# Reading a nanobody interface, one replacement at a time

The starting design is a 116-residue nanobody that lies across the helices of a DUF1476 domain-containing protein from Lichenibacterium. All structures and binding effects described here come from computation, not experiment.

Target: MTTFDDRERAFENLFAHDQDLAFRAQARRNRDIGLWAAGQLGQSGEAADLYASQVLMASVEKGGTEAVIAKVREDLARHGVAVSDHQIRHRMDEMLASAIDHVKHD

Starting nanobody: QVQLVESGGGLVRTGGSLRLSCAASGSHSTILKAKWYRQAPGLQREWIATIRADGTKQYASSVEGRFTGSRENEETVYLYLNNLEPEDTAVYYCEVLRLWTLRDYWGQGTQVTVSS

The predicted pose of the binder on its target:
């Protein structure tokens, strides 16, 4: 059947795919900044993975990129590591570029 | 070990309702995003709904207003199918993005059959 419904379904499937790619790139970036921060906190292995998951979940629950930056800054500050929001954001921007490239080639 | 299980399908009359369930199992099973698809015999798989952990939801126009997704908890999402029509007959699949692995997982599907 090649009706408006079929064409509309095809467009909707493509739209869902594009939204999925953007979402996955942002999730990967947020996990990656969490892993970087875990390293600054002296964590490795499963502890680092858990911390990165908490950072990613903060973006989902609390307001996206700004929530991630705030959590990372505050956690690092409590550990004696001073990093500005600008420094964190810059690092996240670099990670996003890498994450976009990664998810496009998956 | 079972990673993802869909359930809730069955036979229902036109106009009826069903609740499909998609449950992740195992360690660190938090669902970051769930997508529902369906595939009728001889047709292409069709995206029908996306439910994200932040509560945002998107629907294909073919089901908007009739189907509703929800997140029950960190490991389980539902798809409520209302006002079902024979054209809704299909195998329904859930694809989830898991938080820990950031990988997509598919279930085996659950059959929905709508009789006239």
């Amino acid at each position: 059947m090649t009706t408006f419904d079929d064409r509309e379904r095809a467009f909707e499937n493509l739209f869902a795919h594009d939204q999925d790619l953007a979402f996955r790139a942002q999730a990967r970036r947020n996990r990656d900044i969490g892993l970087w921060a875990a390293g600054q906190l002296g964590q490795s292995g499963e502890a680092a993975d858990l911390y990165a998951s908490q950072v990613l979940m903060a973006s989902v629950e609390k307001g996206g990129t700004e929530a991630v930056i705030a959590k990372v800054r505050e956690d690092l500050a409590r550990h004696g590591v001073a990093v500005s929001d600008h420094q964190i954001r810059h690092r996240m921007d670099e990670m996003l570029a890498s994450a976009i490239d990664h998810v496009k080639h998956d | 070990q079972v990673q993802l299980v869909e359930s809730g399908g069955g036979l229902v009359r036109t106009g009826g309702s069903l609740r499909l369930s998609c449950a992740a199992s195992g360690s660190h099973s938090t669902i970051l995003k769930a997508k529902w698809y369906r595939q009728a015999p001889g047709l292409q798989r069709e995206w029908i709904a996306t439910i994200r952990a932040d509560g945002t939801k998107q629907y294909a126009s073919s089901v908007e207003g009739r189907f509703t997704g929800s997140r029950e908890n960190e490991e389980t999402v539902y798809l409520y199918l209302n006002n079902l029509e024979p054209e809704d007959t299909a195998v329904y699949y859930c694809e989830v993005l898991r938080l820990w692995t950031l990988r997509d997982y598919w279930g085996q599907g659950t059959q929905v059959t709508v009789s006239s």

Residues are numbered sequentially along each chain, without an antibody numbering scheme.

The nanobody's framework holds one end of the site, where Arg45, Glu46, Trp47 and Ser61 meet the target's Glu8, Arg9, Glu12, Asn13 and Ala16. In the middle, the target's Phe23 is surrounded by binder residues Leu32, Lys33, Arg52 and Leu97, while Lys33 and Asp104 form salt bridges with the target's Asp20 and Arg24, respectively. The CDR3 loop reaches onward with Leu99, Trp100 and Leu102.

Each mutant is built from, and compared with, the best design so far, called the reference.

## The CDR3 loop

Per the model, glutamate in place of Leu99 probably impairs recognition of the target. The leucine rests against the target's Ser53, Leu56 and Met57, and the mutant has no reliable pose. A likely reason is that a carboxylate gives up water on this mostly nonpolar patch and finds no positive partner.

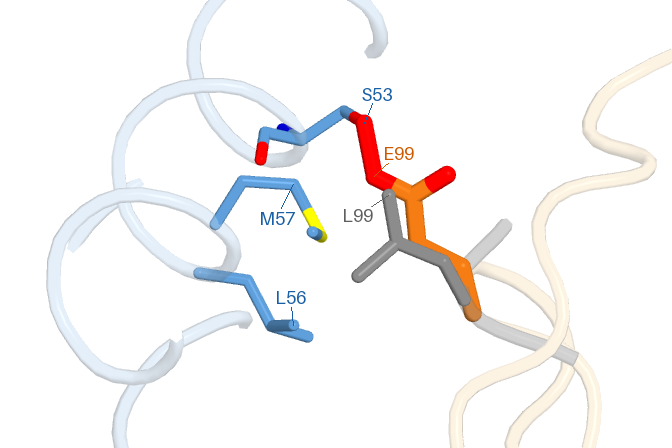
Glutamate in place of Leu99 beside the target's Ser53, Leu56 and Met57, with the old side chain gray, the new one orange and target residues blue. Throughout, dashed lines are the polar contacts of just the one model drawn; the text counts only contacts that most of the models share.

With lysine in place of Leu102, the predicted bond with the target is weaker than in the reference. Leu102 lies on the target's Ala27, Arg28 and Arg31, and arginine stems can offer a leucine useful hydrocarbon surface. The mutant cannot be placed with confidence, plausibly because lysine brings a positive charge among those arginines.

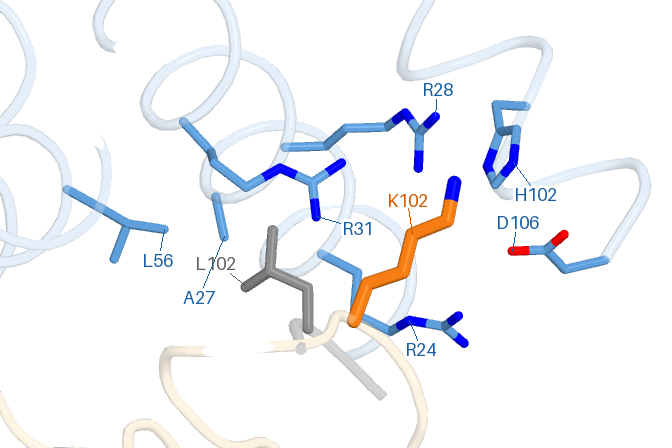
Lysine in place of Leu102, laid onto the earlier pose, near the target's Ala27, Arg28 and Arg31.

For valine in place of Trp100, predicted binding is higher. The tryptophan leans on the target's Asp49, whereas valine makes no persistent contact, so the contacts do not explain the gain. Perhaps the bulky ring is awkward to accommodate here. This mutant becomes the reference.

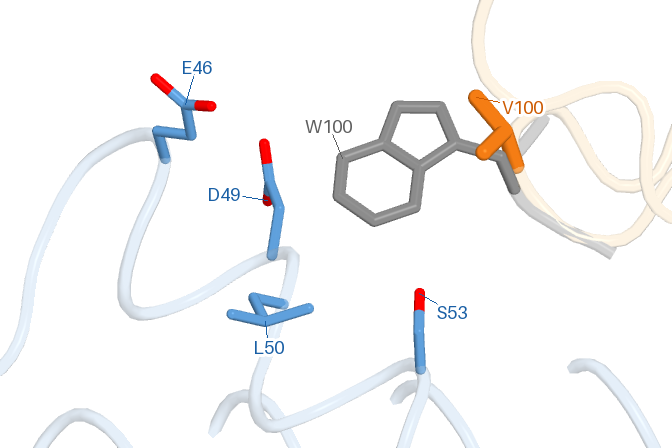
Valine in place of Trp100, with the target's Glu46, Asp49, Leu50 and Ser53.

When tryptophan is introduced in place of Leu99, the modelled complex is weaker. Leucine's fit against the target's Ser53, Leu56 and Met57 gives way to an uncertain pose. Since both a charged residue and a large aromatic one fare worse, this spot seems to select for size as well as nonpolar character.

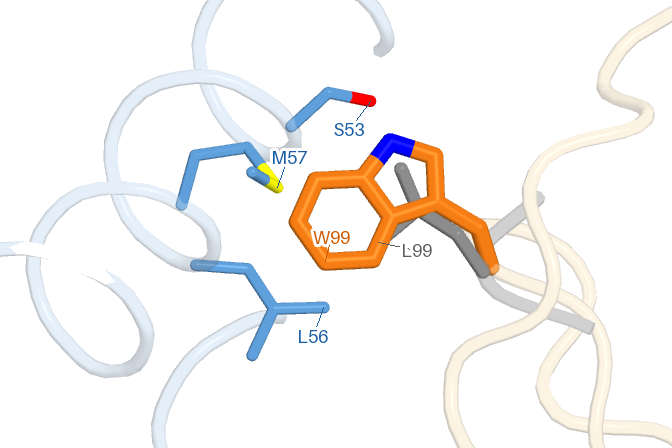
Tryptophan in place of Leu99, facing the target's Ser53, Leu56 and Met57.

## CDR1, CDR2 and their neighbours

Isoleucine in place of Leu32, together with lysine in place of Asp54, is predicted to impair recognition severely. In the reference, Leu32 touches the target's Phe23 and Leu56, and Asp54 sits against its Val60. No dependable pose emerges for the mutant. Isoleucine branches closer to the backbone and lysine reverses a charge, and either could be responsible.

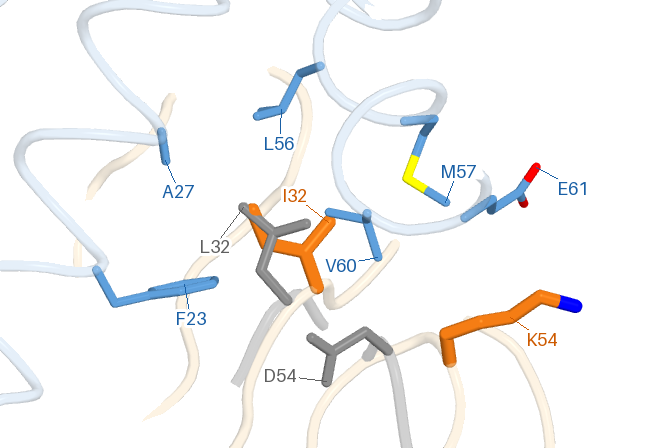
Isoleucine in place of Leu32 and lysine in place of Asp54, near the target's Phe23, Leu56, Val60 and Glu61.

In the mutant with proline in place of Lys33 and isoleucine in place of Leu99, the computed bond is weaker than in the reference. Its pose is unresolved. Proline cannot reproduce lysine's salt bridge to the target's Asp20 and constrains the backbone, while isoleucine changes the shape offered to the target's Leu56 and Met57. The two effects cannot be separated.

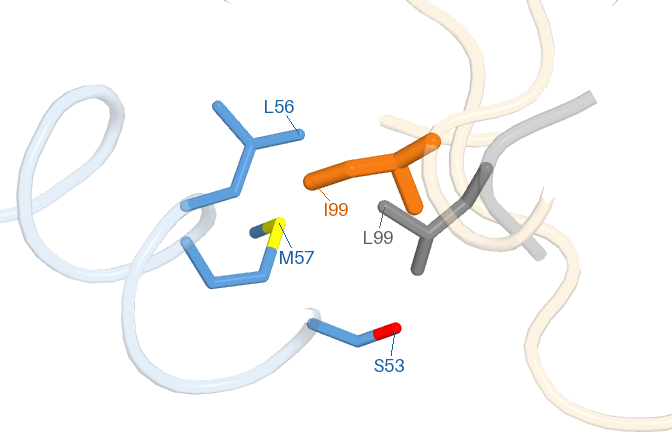
Isoleucine in place of Leu99, beside the target's Ser53, Leu56 and Met57.

For threonine in place of Asp54, predicted binding is steady. Aspartate rests on the target's Val60, and threonine only grazes it. Neither the negative charge nor that contact appears essential, and the reference keeps its aspartate.

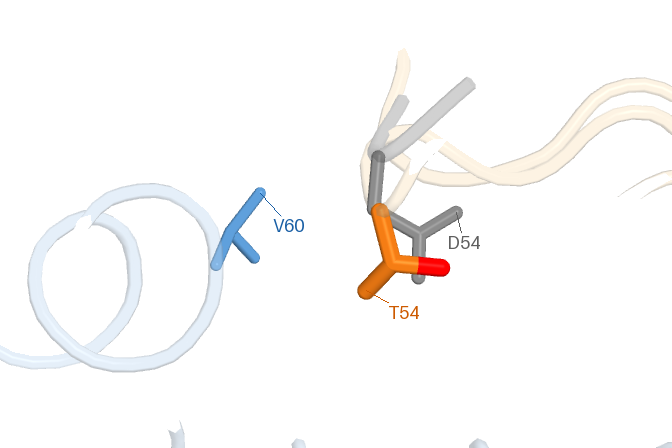
Threonine in place of Asp54, next to the target's Val60.

When tyrosine is introduced in place of Gln58, the modelled complex is essentially no different. A hydrogen bond to the target's Gln19 is exchanged for packing against the same residue. The two may be of similar worth, as water competes for exposed hydrogen bonds. The replacement is not kept.

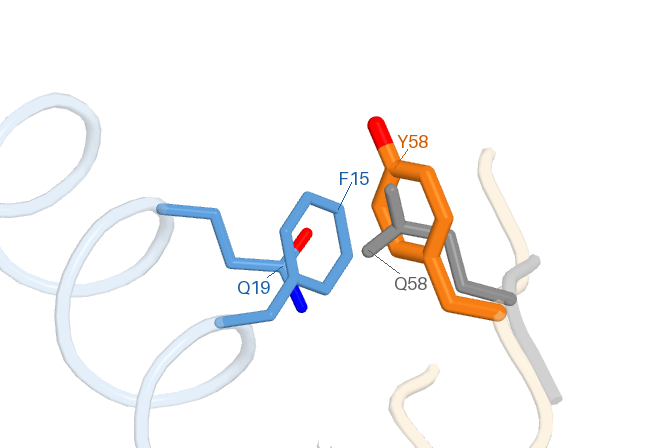
Tyrosine in place of Gln58, with the target's Phe15 and Gln19.

Per the model, asparagine in place of Thr101 with aspartate in place of Leu102 probably does heavy damage to recognition. Thr101 only brushes the target's Arg31, but Leu102 in this reference covers its Ala27, Arg28, Arg31 and Leu56. An acid might seem a natural partner for arginines, yet the mutant finds no convincing pose. Losing leucine's nonpolar surface is a plausible cause, though asparagine may contribute.

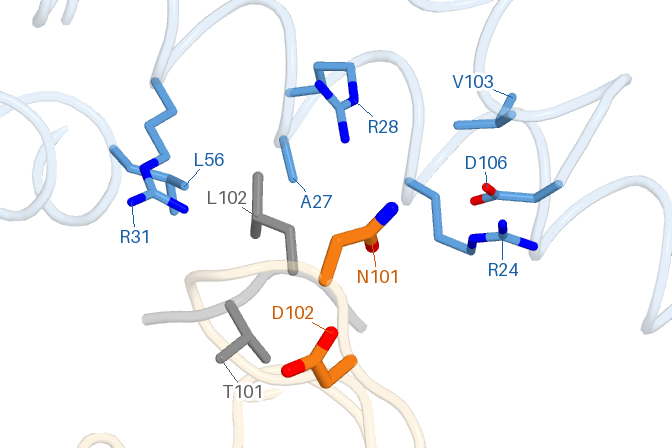
Aspartate in place of Leu102 and asparagine in place of Thr101, laid onto the earlier pose, near the target's Arg24, Ala27, Arg28, Arg31 and Leu56.

With leucine in place of Arg52 and histidine in place of Thr101, the predicted bond is about as strong as in the reference. Leucine lies against the target's Phe23 as arginine does, and histidine stays at the fringe of its Arg31. This suggests that position 52 can do its packing without a charge. Neither replacement is carried forward.

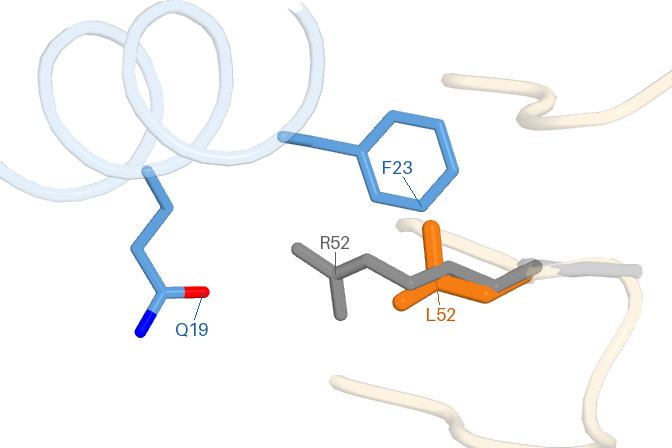
Leucine in place of Arg52, with the target's Gln19 and Phe23.

## Around the target's Phe23

For phenylalanine in place of Leu32 plus leucine in place of Gln58, predicted binding is higher. The ring keeps leucine's contacts with the target's Phe23 and Leu56 and extends to its Ala27 and Val60. Leu58 gives up the hydrogen bond to the target's Gln19 and scarcely reaches it.

Elsewhere, the binder's His28 gains a hydrogen bond to the target's Glu46 and packs against both that residue and Leu50, while the binder's Leu97 leaves Phe23. Fuller coverage of the nonpolar patch is an attractive explanation, but neither replacement is tested alone. Both enter the reference.

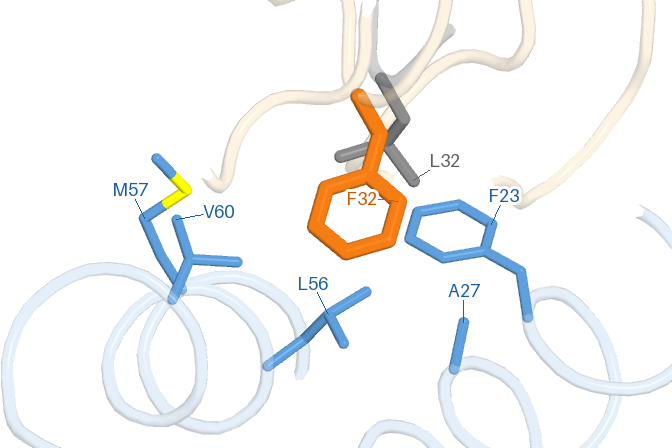
Phenylalanine in place of Leu32, among the target's Phe23, Ala27, Leu56, Met57 and Val60.

When methionine in place of Phe32 and phenylalanine in place of Leu102 are introduced, the modelled complex is much weaker. Both original residues touch the target's Ala27 and Leu56, so one region is disturbed from two sides, and the pose becomes uncertain. A flexible chain may fill the ring's space poorly, or a ring may crowd the leucine's.

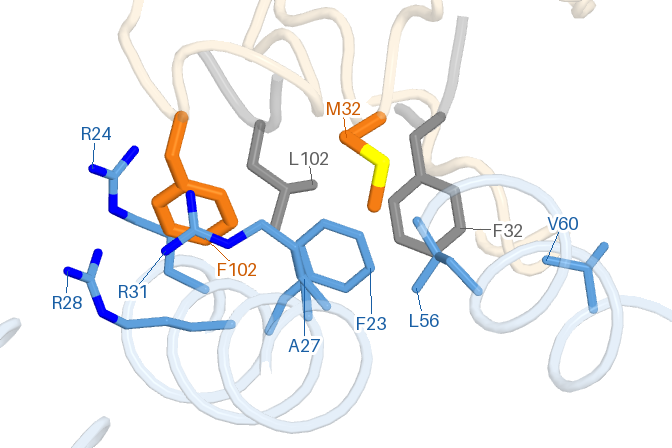
Methionine in place of Phe32 and phenylalanine in place of Leu102, around the target's Phe23, Ala27, Arg28, Arg31 and Leu56.

Tryptophan in place of Phe32, combined with glutamate in place of Asp54, is expected to impair recognition greatly. Phe32 fits among the target's Phe23, Ala27, Leu56 and Val60, whereas Asp54 now hardly meets Val60. The mutant has no trustworthy pose. Overfilling at position 32 seems the likelier cause, although the longer acid cannot be excluded.

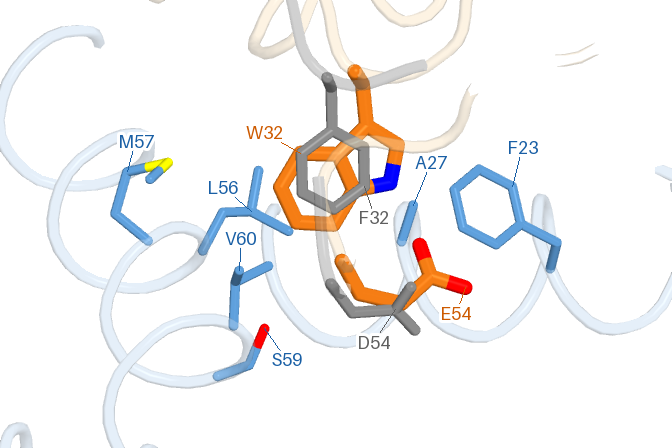
Tryptophan in place of Phe32 and glutamate in place of Asp54, near the target's Phe23, Ala27, Leu56 and Val60.

In the mutant with arginine in place of Lys33 and leucine in place of Val100, the predicted bond is far stronger than in the reference. Arginine preserves the salt bridge to the target's Asp20 and the contact with Phe23, and remains near the like charge of Arg24. In the current reference, Val100 touches the target's Asp49 and makes a backbone hydrogen bond to its Arg31; leucine keeps both and also reaches Leu50.

The binder's Lys35 also settles against Asp20, while His28 loses its packing on the target's Glu46. Leucine's longer reach and arginine's broader charged group could each help, and their shares are unknown. This mutant becomes the reference.

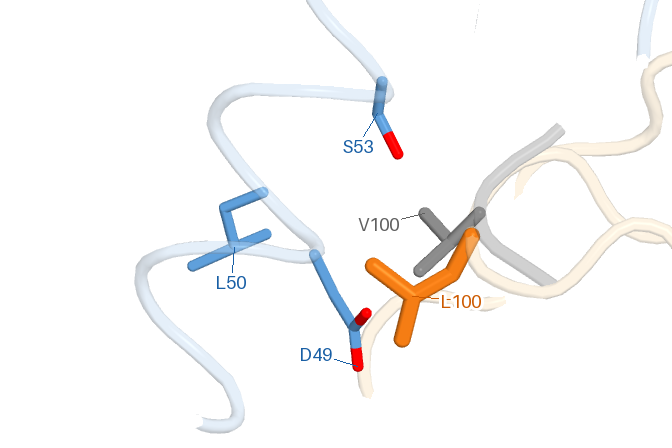
Leucine in place of Val100, beside the target's Asp49, Leu50 and Ser53.

## The target's Arg31 and the periphery

For serine in place of Thr101, predicted binding is lower. Threonine barely meets the target's Arg31, and the serine mutant makes a backbone hydrogen bond to it, but the binder's Leu100 loses its own. The bond has moved rather than been added, perhaps because the loop shifts. New contacts from the binder's Asp54 to Val60 and Leu97 to Phe23 do not prevent the decline.

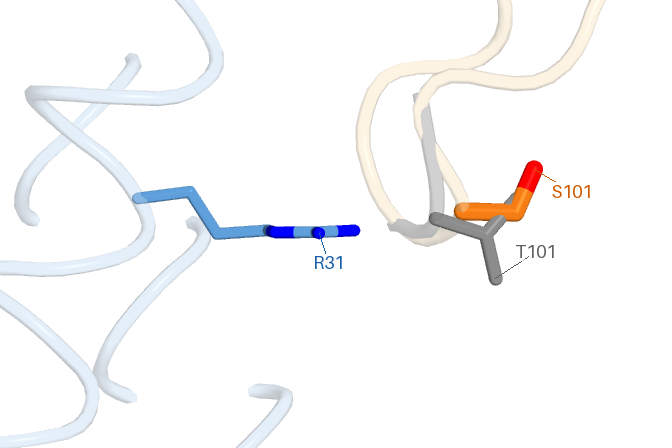
Serine in place of Thr101, next to the target's Arg31.

When isoleucine in place of Thr101 and tyrosine in place of Leu102 are introduced, the modelled complex is much weaker. Isoleucine makes no lasting contact. Tyrosine lies along the target's Arg28 and Arg31 and hydrogen-bonds to the latter, but lacks leucine's contacts with Ala27 and Leu56.

The binder's Leu100 trades its backbone hydrogen bond to Arg31 for packing, Leu97 regains Phe23, and His28 loses its hold on the target's Glu46 and Leu50. The pair appears to unseat more than it adds, and the reference stands.

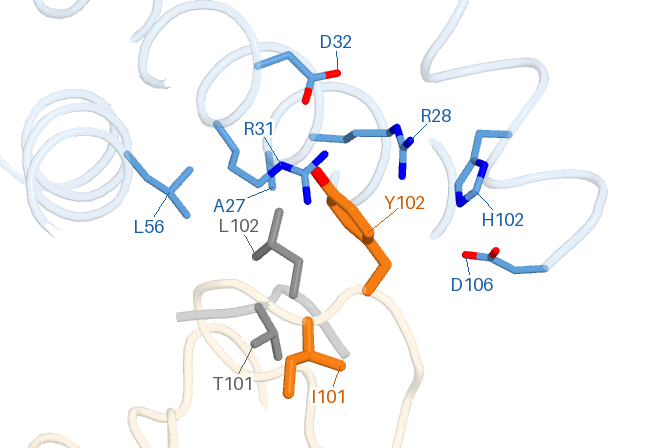
Tyrosine in place of Leu102 and isoleucine in place of Thr101, near the target's Ala27, Arg28, Arg31 and Leu56.

Per the model, valine in place of Thr56 with lysine in place of Arg103 probably leaves recognition intact. Neither position contacts the target consistently, before or after, which may explain the tolerance. The binder's Trp47 picks up the target's Phe15 and Asp54 settles on Val60, without evident benefit. The reference is unchanged.

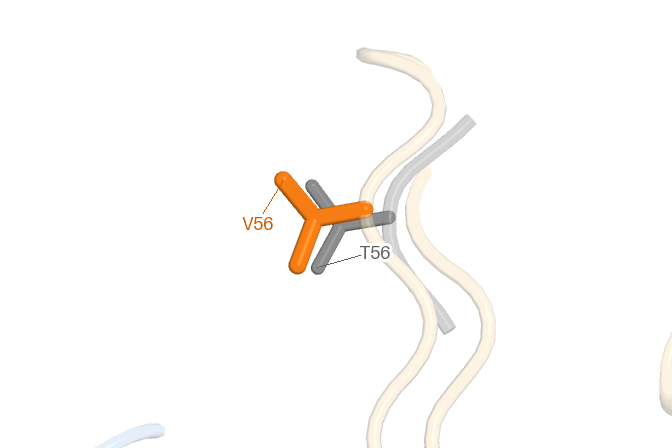
Valine in place of Thr56, with no target residue close enough to be drawn.

## What the target wants

The best design carries phenylalanine in place of Leu32, arginine in place of Lys33, leucine in place of Gln58 and leucine in place of Trp100. It is predicted to bind far better than the starting design, with a confidently modelled interface.

Final nanobody: QVQLVESGGGLVRTGGSLRLSCAASGSHSTIFRAKWYRQAPGLQREWIATIRADGTKLYASSVEGRFTGSRENEETVYLYLNNLEPEDTAVYYCEVLRLLTLRDYWGQGTQVTVSS

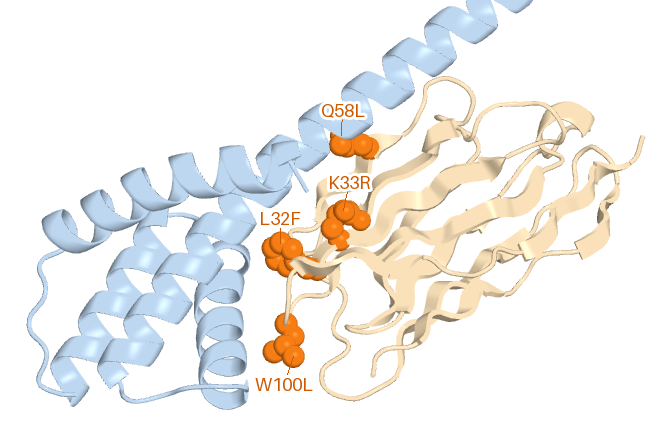
The whole final complex, with the target pale blue, the binder pale orange and the side chains that differ from the start as orange spheres.

The predictions favor well-fitted nonpolar side chains at the centre. Phenylalanine at binder position 32 spans the target's Phe23, Ala27, Leu56, Met57 and Val60. Leucine suits position 99 against Ser53, Leu56 and Met57, position 100 against Asp49 and Leu50, and position 102 against Ala27, Leu56 and the arginines at 28 and 31. The support for Phe32, Leu100 and Arg33 comes from paired replacements.

Around this core, the favored design sets its Arg33 and Lys35 against the target's Asp20, its Asp104 against Arg24 and its His28 against the target's Glu46. It keeps Thr101, with Leu100's backbone bonded to Arg31, and the framework contacts of Arg45, Glu46, Trp47 and Ser61, which no mutant tests. Binder positions 52, 54, 56, 58 and 103 tolerate at least some change.

The predictions argue against charges or large rings at 99 and 102, tryptophan at 100 and serine at 101. More tentatively, they disfavor proline at 33 and isoleucine, methionine or tryptophan at 32. Above all, they discourage trading close nonpolar packing for a new charge or hydrogen bond.